Client: The target is a DUF2750 domain-containing protein from Eubacteriales.

Target sequence: MTSKEIQGVFAADKSKQYEYFIKKVADFEEVWSLKDDEGWATLGLEDREYFPVWPTREMAQLCAEEEWASYYPESIELEEFLTEWLSGLQEDNIRVTVMWHSGEGIDPDWERLKADIENELEKY

Starting nanobody sequence: QVQLVESGGGSVQAGGSLRLSCAASGNILMVAAYGWFRQGPGKEREGVASIRKSDGSTYYTDSVKGRFTISQDNAKNTIYLQMNSLKPEDTAMYFCAGRGIFKDVYGPWEQYYYWGRGTQVTVSS

This is the structural model for those sequences.
């Protein structure tokens, strides 16, 4: 929670935001995104489609504004994300954007994101 | 990858019945709903029926209401189309399709559809 903590993380540079995401999802063992009753949100940029992810409900909720106002945060178990979701996203050519806010995020490829999370999990 | 394989097509006289099956396999976590589409000779492909995977809610195009029933067996990952009171106008290649779980929020709403190869249904007078 904490509005100040969220603001501080989003104010950091992209590499620190990415490190924050990796550490938090490995610690909490869940990944957050936005959905409604019909499906999970993606966004289209420059002919590419992105699935947005956040490490906490509160950060996802912060981004549920304007066009996403009727969407709500929902979690994905980390093991399911790593073993089922990333491969499905890759098959459909939907990239992942991490810590999306204010029109931008960090966009690792599927294999890099999986490897970074798995490497962090080894520290526990 | 999601794979959809139809079966149960064939020839039948008007007034008869057929039951189509669609076996779903692969990463079906990415599928939110299943549907049957058909394409008759010289016609565009049209939606026939759909079923939402999570709650089983259904939709039918007007020309098949009361005659066709879509159902699912989630334990077998199989979707059925029971077609009763068949008419020559129902003659078509029937396709199983899956609607993806994702929605594009910033652009035109776009669905990823997964498609089977189809099964032929021929209804003679």
């Amino acid at each position: 929670m904490t509005s100040k903590e969220i603001q501080g993380v989003f104010a950091a540079d992209k590499s620190k935001q990415y490190e924050y995401f990796i550490k938090k999802v490995a610690d909490f063992e869940e990944v957050w995104s936005l959905k409604d009753d019909e499906g999970w949100a993606t966004l289209g940029l420059e002919d590419r489609e992105y699935f947005p992810v956040w490490p906490t409900r509160e950060m996802a909720q912060l981004c549920a504004e304007e066009e996403w106002a009727s969407y709500y945060p929902e979690s994905i178990e980390l093991e399911e994300f790593l073993t089922e979701w990333l491969s499905g996203l890759q098959e459909d050519n939907i990239r992942v954007t991490v810590m999306w806010h204010s029109g931008e995020g960090i966009d690792p490829d599927w294999e890099r994101l999986k490897a970074d999370i798995e490497n962090e999990l080894e520290k526990y | 990858q999601v794979q959809l394989v139809e079966s149960g097509g064939g020839s039948v006289q008007a007034g008869g019945s057929l039951r189509l099956s669609c076996a779903a396999s692969g990463n079906i976590l990415m599928v939110a709903a299943y549907g049957w589409f058909r394409q008759g000779p010289g016609k565009e492909r049209e939606g026939v029926a759909s079923i939402r995977k999570s709650d089983g809610s259904t939709y039918y195009t007007d020309s098949v209401k009361g005659r066709f029933t879509i159902s699912q067996d989630n334990a077998k990952n199989t979707i059925y189309l029971q077609m009763n009171s068949l008419k020559p106008e129902d003659t078509a290649m029937y396709f199983c399709a899956g609607r993806g779980i994702f929605k594009d929020v910033y652009g035109p709403w776009e669905q990823y559809y997964y498609w089977g190869r189809g099964t032929q249904v021929t209804v003679s007078s």

Consultant: All structures and binding outcomes here are computed, not measured.

Client: What does L29R do in the nanobody's CDR1 loop?

Consultant: It ranks far below the start. Binder Leu29 rests against target Glu80 and Glu84. Arginine might seem suited to those acids, but the design has no reliable predicted pose, so contacts cannot explain the drop.

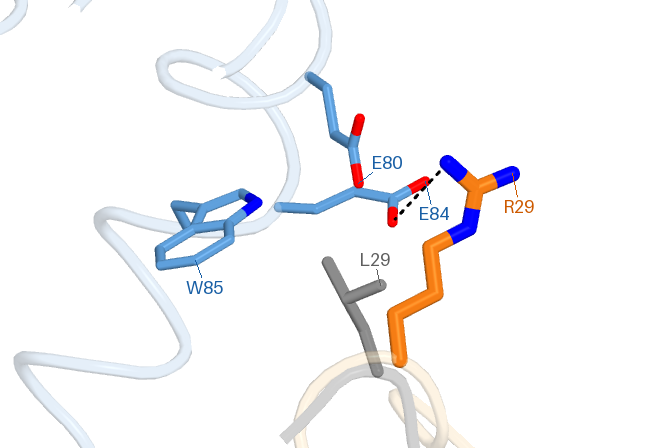
L29R, with the old side chain in gray, the new in orange, and target Glu80, Glu84 and Trp85 in blue. Throughout, dashed lines are the polar contacts of just the one model drawn; the text counts only contacts that most of the models share.

Client: And K103R, in CDR3?

Consultant: Predicted affinity falls. Binder Lys103 forms a salt bridge with target Asp36 and backbone hydrogen bonds with Trp40 and Thr42. Arginine keeps the backbone pairing but loses Asp36, suggesting that its broader tip fits less well despite the same charge.

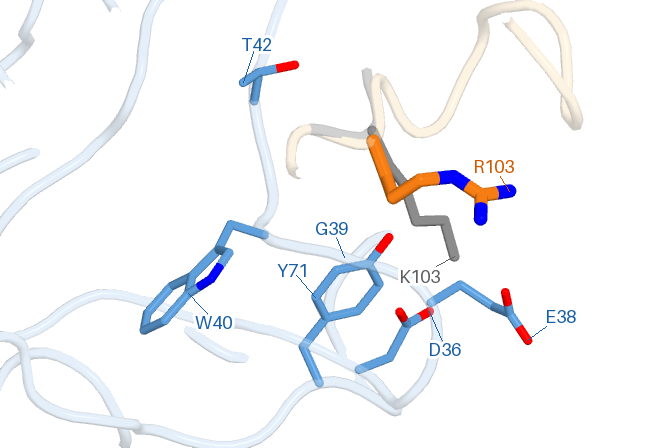
K103R beside target Asp36, Trp40 and Thr42.

Client: What about Y106G, further along CDR3?

Consultant: It comes out far behind the start in the prediction. Binder Tyr106 only grazes target Gly44 and Glu67, yet the glycine design cannot be placed with confidence. Glycine may loosen the loop, but those light contacts offer little explanation.

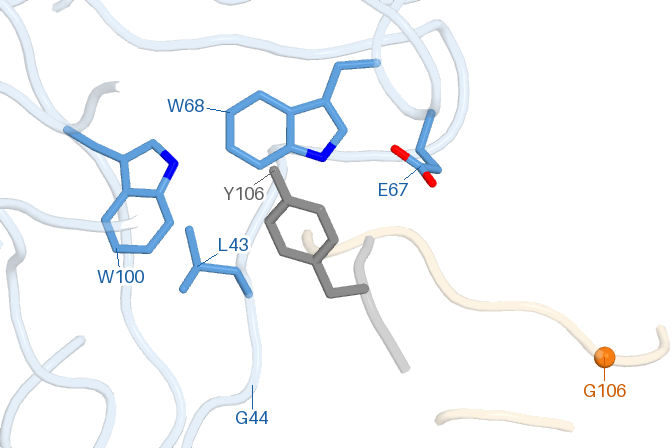
Y106G laid onto the earlier design's pose, near target Gly44, Glu67 and Trp68.

Client: How does the neighbouring change V105T fare?

Consultant: It ranks lower. Binder Val105 nestles against target Glu67, Trp68 and Tyr71 and pairs its backbone with Thr42. Threonine merely brushes Thr42, and binder Arg52 loses its salt bridge to target Glu38. The shape is similar, but a hydroxyl probably suits this aromatic patch less than a methyl.

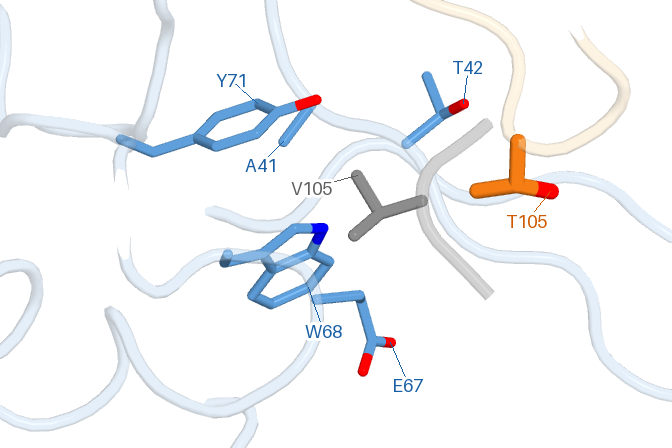
V105T with target Thr42, Glu67, Trp68 and Tyr71.

Client: And D104N, in the same loop?

Consultant: The prediction is about level, so the start remains the running best. Binder Asp104 hydrogen-bonds through its backbone to target Thr42, whereas asparagine bonds to the backbone of Gly44. Target Glu38 exchanges salt bridges with binder Arg52 and Arg99 for one with Lys103. The negative charge at 104 seems dispensable.

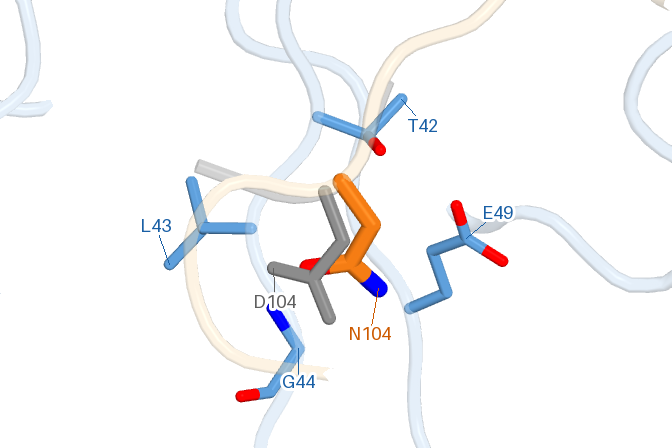
D104N near target Thr42 and Gly44.

Client: What happens with M30F+G100R, spanning CDR1 and CDR3?

Consultant: Predicted affinity rises, making this the running best. Binder Phe30 keeps methionine's contacts with target Trp85 and Gly88 and also reaches Leu89. Binder Arg100 forms a salt bridge with target Glu49, where glycine had no lasting contact. Meanwhile binder Leu29 leaves target Glu84, and binder Arg52 and Arg99 lose their bridges to Glu38. Fuller hydrophobic packing and the new charge pair could both help, but their shares are unknown.

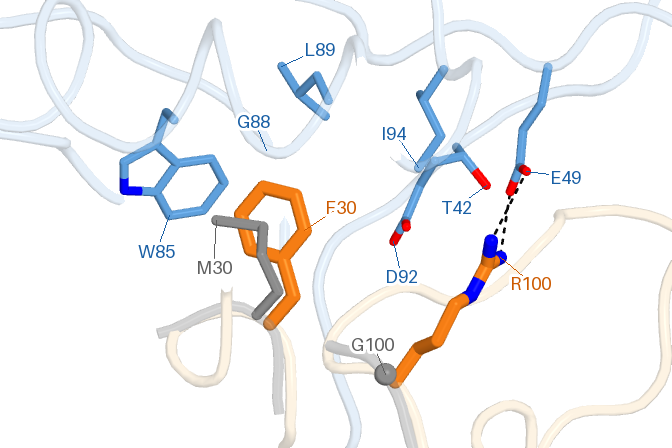
M30F+G100R with target Glu49, Trp85, Gly88 and Leu89.

Client: From there, what about R100G+Y114W in CDR3?

Consultant: That design ranks lower. The bridge to target Glu49 disappears. Binder Tyr114 lies against target Asp92 and hydrogen-bonds to it, while tryptophan hardly reaches it. Either polar loss could matter, even though binder Leu29 regains target Glu84.

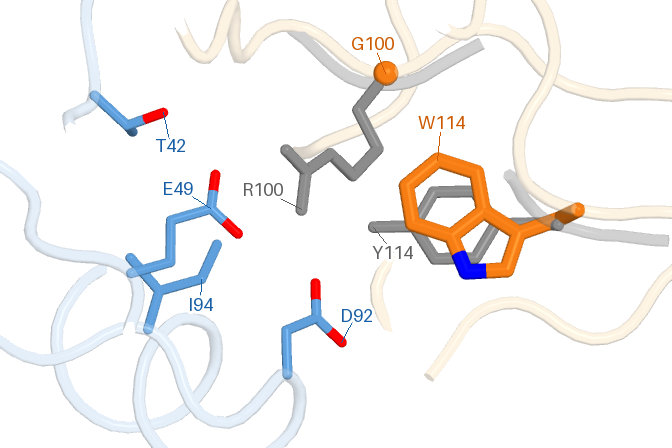
R100G+Y114W beside target Glu49 and Asp92.

Client: What does L29R+Y106G do on the running best?

Consultant: It comes out behind in the prediction. Binder Leu29, now against target Trp85, gives way to an arginine that bridges Glu80 and Glu84. Binder Tyr106 now hydrogen-bonds to target Glu67, a contact glycine loses. Binder Lys103 and Val105 also lose their backbone pairing with target Thr42, so a disturbed CDR3 may outweigh the added salt bridges.

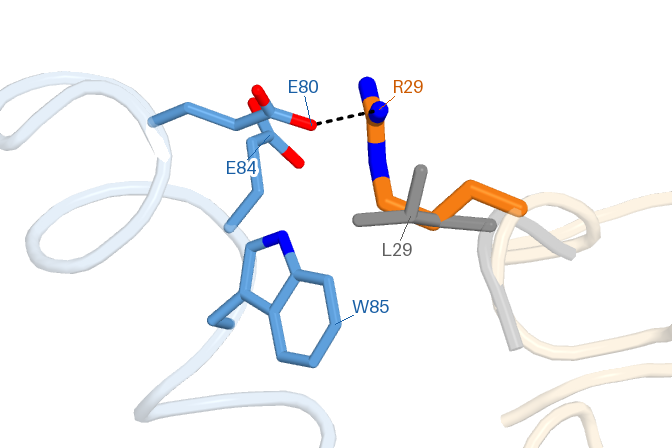
L29R with target Glu80, Glu84 and Trp85.

Client: And L29N+F102P, in CDR1 and CDR3?

Consultant: Predicted affinity falls sharply. Binder Leu29 touches target Trp85, and binder Phe102 sits among target Trp40, Thr42, Phe51, Trp85, Leu89 and Ile94. No trustworthy pose emerges with the replacements. Proline removes the aromatic ring and restricts the backbone, which is plausibly costly, but asparagine may contribute too.

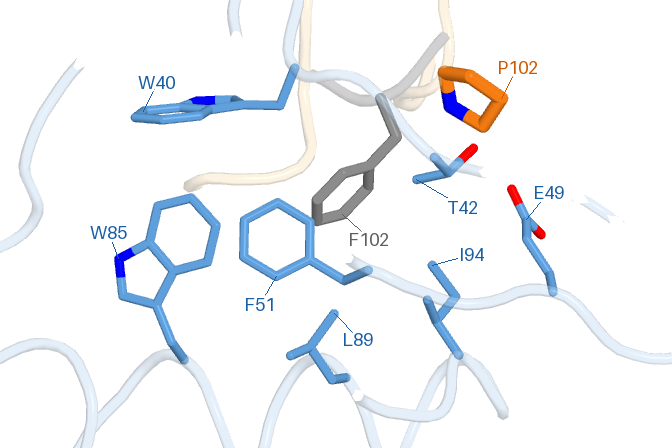
F102P amid target Trp40, Phe51, Trp85, Leu89 and Ile94.

Client: How about W109Q in CDR3?

Consultant: It ranks higher and becomes the running best. Neither tryptophan nor glutamine makes a persistent target contact here, although binder Gln1, in the framework, gains one with target Glu91. Replacing a bulky ring with a polar group might alter how the loop settles, but the contacts leave the gain largely unexplained.

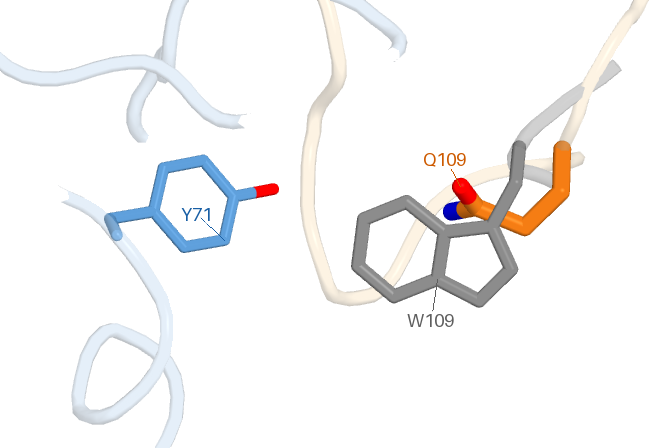
W109Q with target Tyr71.

Client: What does F102L do to that design?

Consultant: Predicted affinity falls. Leucine retains target Thr42 and Phe51 but loses Trp40, Trp85, Leu89 and Ile94. It is hydrophobic, yet apparently too small to span the pocket as phenylalanine does.

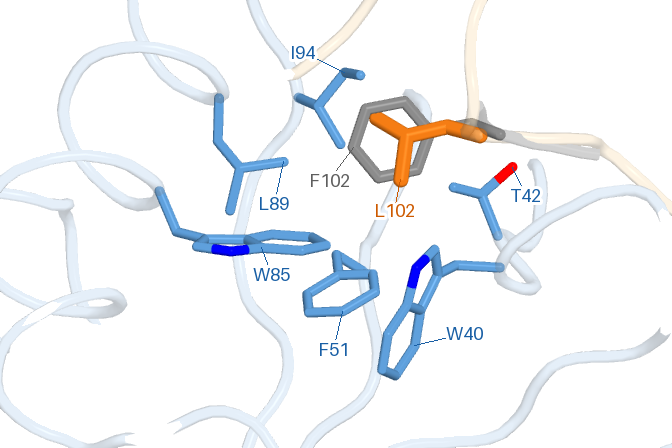
F102L among target Trp40, Thr42, Phe51 and Trp85.

Client: And F102I?

Consultant: This also ranks below the running best. Isoleucine keeps target Thr42, Trp85 and Ile94 but misses Trp40, Phe51 and Leu89. Salt bridges appear from binder Arg52 and Arg99 to target Glu38, and from binder Arg100 to target Asp92, but seemingly cannot make up for the missing ring.

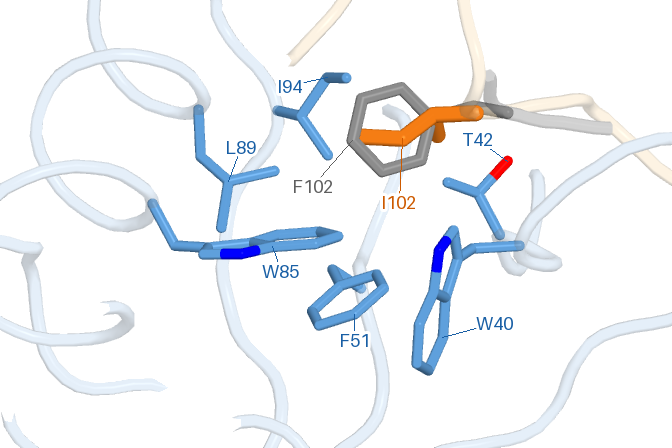
F102I among target Trp40, Phe51, Trp85 and Ile94.

Client: Where does Y106K land?

Consultant: It roughly ties in the prediction and is not carried forward. Lysine gives up tyrosine's hydrogen bond and packing with target Glu67 and finds no stable partner. That contact therefore looks optional, hinting that glycine's trouble here is backbone flexibility.

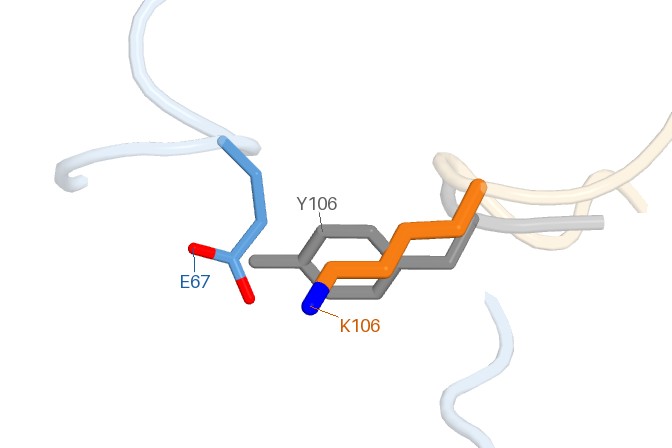
Y106K near target Glu67.

Client: What about L29W+K103N?

Consultant: It comes out far behind in the prediction. Binder Trp29 keeps target Trp85 and adds Glu84. Binder Asn103 hydrogen-bonds to target Asp36, Gly39 and Tyr71, but lacks lysine's salt bridge and its backbone pairing with Thr42. Neutral hydrogen bonds may be a poor substitute, although the bulky tryptophan could share the blame.

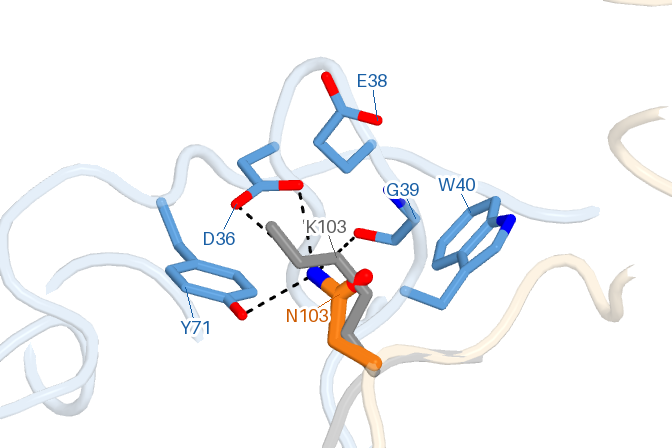
K103N beside target Asp36, Gly39 and Tyr71.

Client: How does F30Y fare in CDR1?

Consultant: Predicted affinity falls steeply. Tyrosine still lies against target Trp85 and Gly88 and adds a hydrogen bond to the Trp85 backbone, but loses Leu89. Binder Gln1 also leaves target Glu91. Accommodating the hydroxyl may pull the ring from its hydrophobic seat.

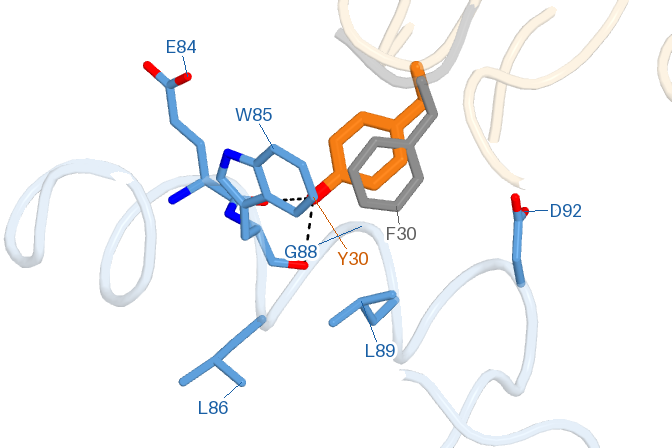
F30Y against target Trp85, Gly88 and Leu89.

Client: And K103S+Y114N in CDR3?

Consultant: The pair ranks lower. Binder Ser103 hydrogen-bonds to target Tyr71 but loses Asp36 and Thr42, while binder Asn114 lets go of target Asp92. Binder Leu29 also leaves target Trp85, as binder Gln1 and Asn27 find new contacts on that helix. Both shorter side chains may fail to reach their acidic partners, though their effects cannot be separated.

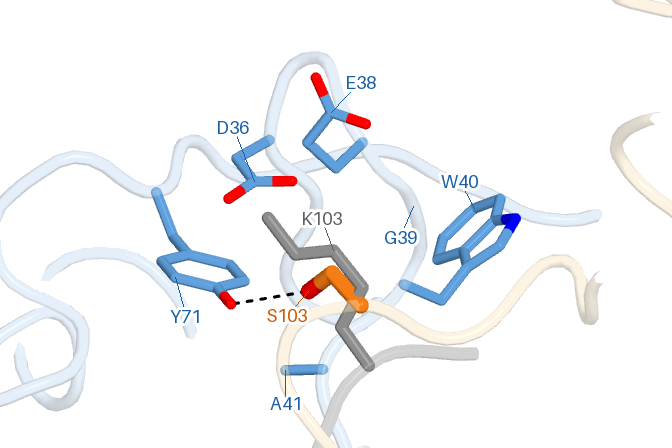
K103S with target Asp36, Trp40 and Tyr71.

Client: Which design is best overall?

Consultant: M30F+G100R+W109Q, which ranks far above the start, with moderate confidence in its predicted interface.

Final sequence: QVQLVESGGGSVQAGGSLRLSCAASGNILFVAAYGWFRQGPGKEREGVASIRKSDGSTYYTDSVKGRFTISQDNAKNTIYLQMNSLKPEDTAMYFCAGRRIFKDVYGPQEQYYYWGRGTQVTVSS

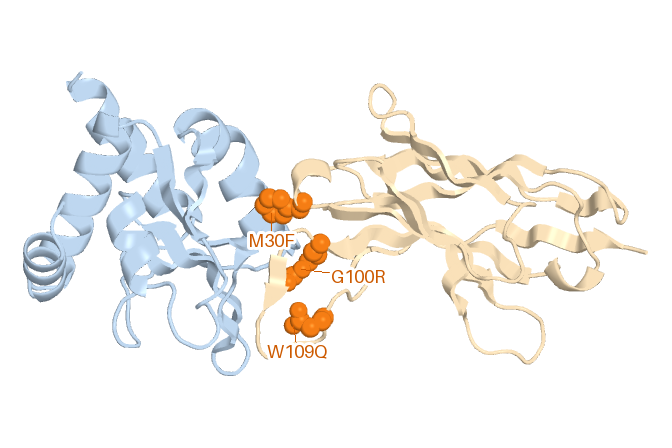
The final complex, with the target pale blue, the binder pale orange and the side chains of M30F+G100R+W109Q as orange spheres.

Client: So what does this target want from a binder?

Consultant: The predictions favor a hydrophobic core edged with partners for the target's acids. In CDR3, Ile101 and Lys103 pair their backbones with the target strand carrying Trp40 and Thr42, while binder Phe102 fills the neighbouring pocket better than leucine or isoleucine. In CDR1, Phe30 lays a nonpolar ring on the target helix at Trp85, Gly88 and Leu89.

Around that core, they favor lysine at binder position 103 for target Asp36 and nonpolar valine at 105. Binder Arg100 and Tyr114 suit target Glu49 and Asp92 respectively, though neither is changed alone. Glutamine is preferred to tryptophan at 109 for unclear reasons, and no design replacing binder Leu29 comes out ahead.

Asparagine at 104 and lysine at 106 appear tolerated. The predictions argue against a hydroxyl at 30 or 105, glycine at 106, and trading core packing or backbone pairing for extra salt bridges.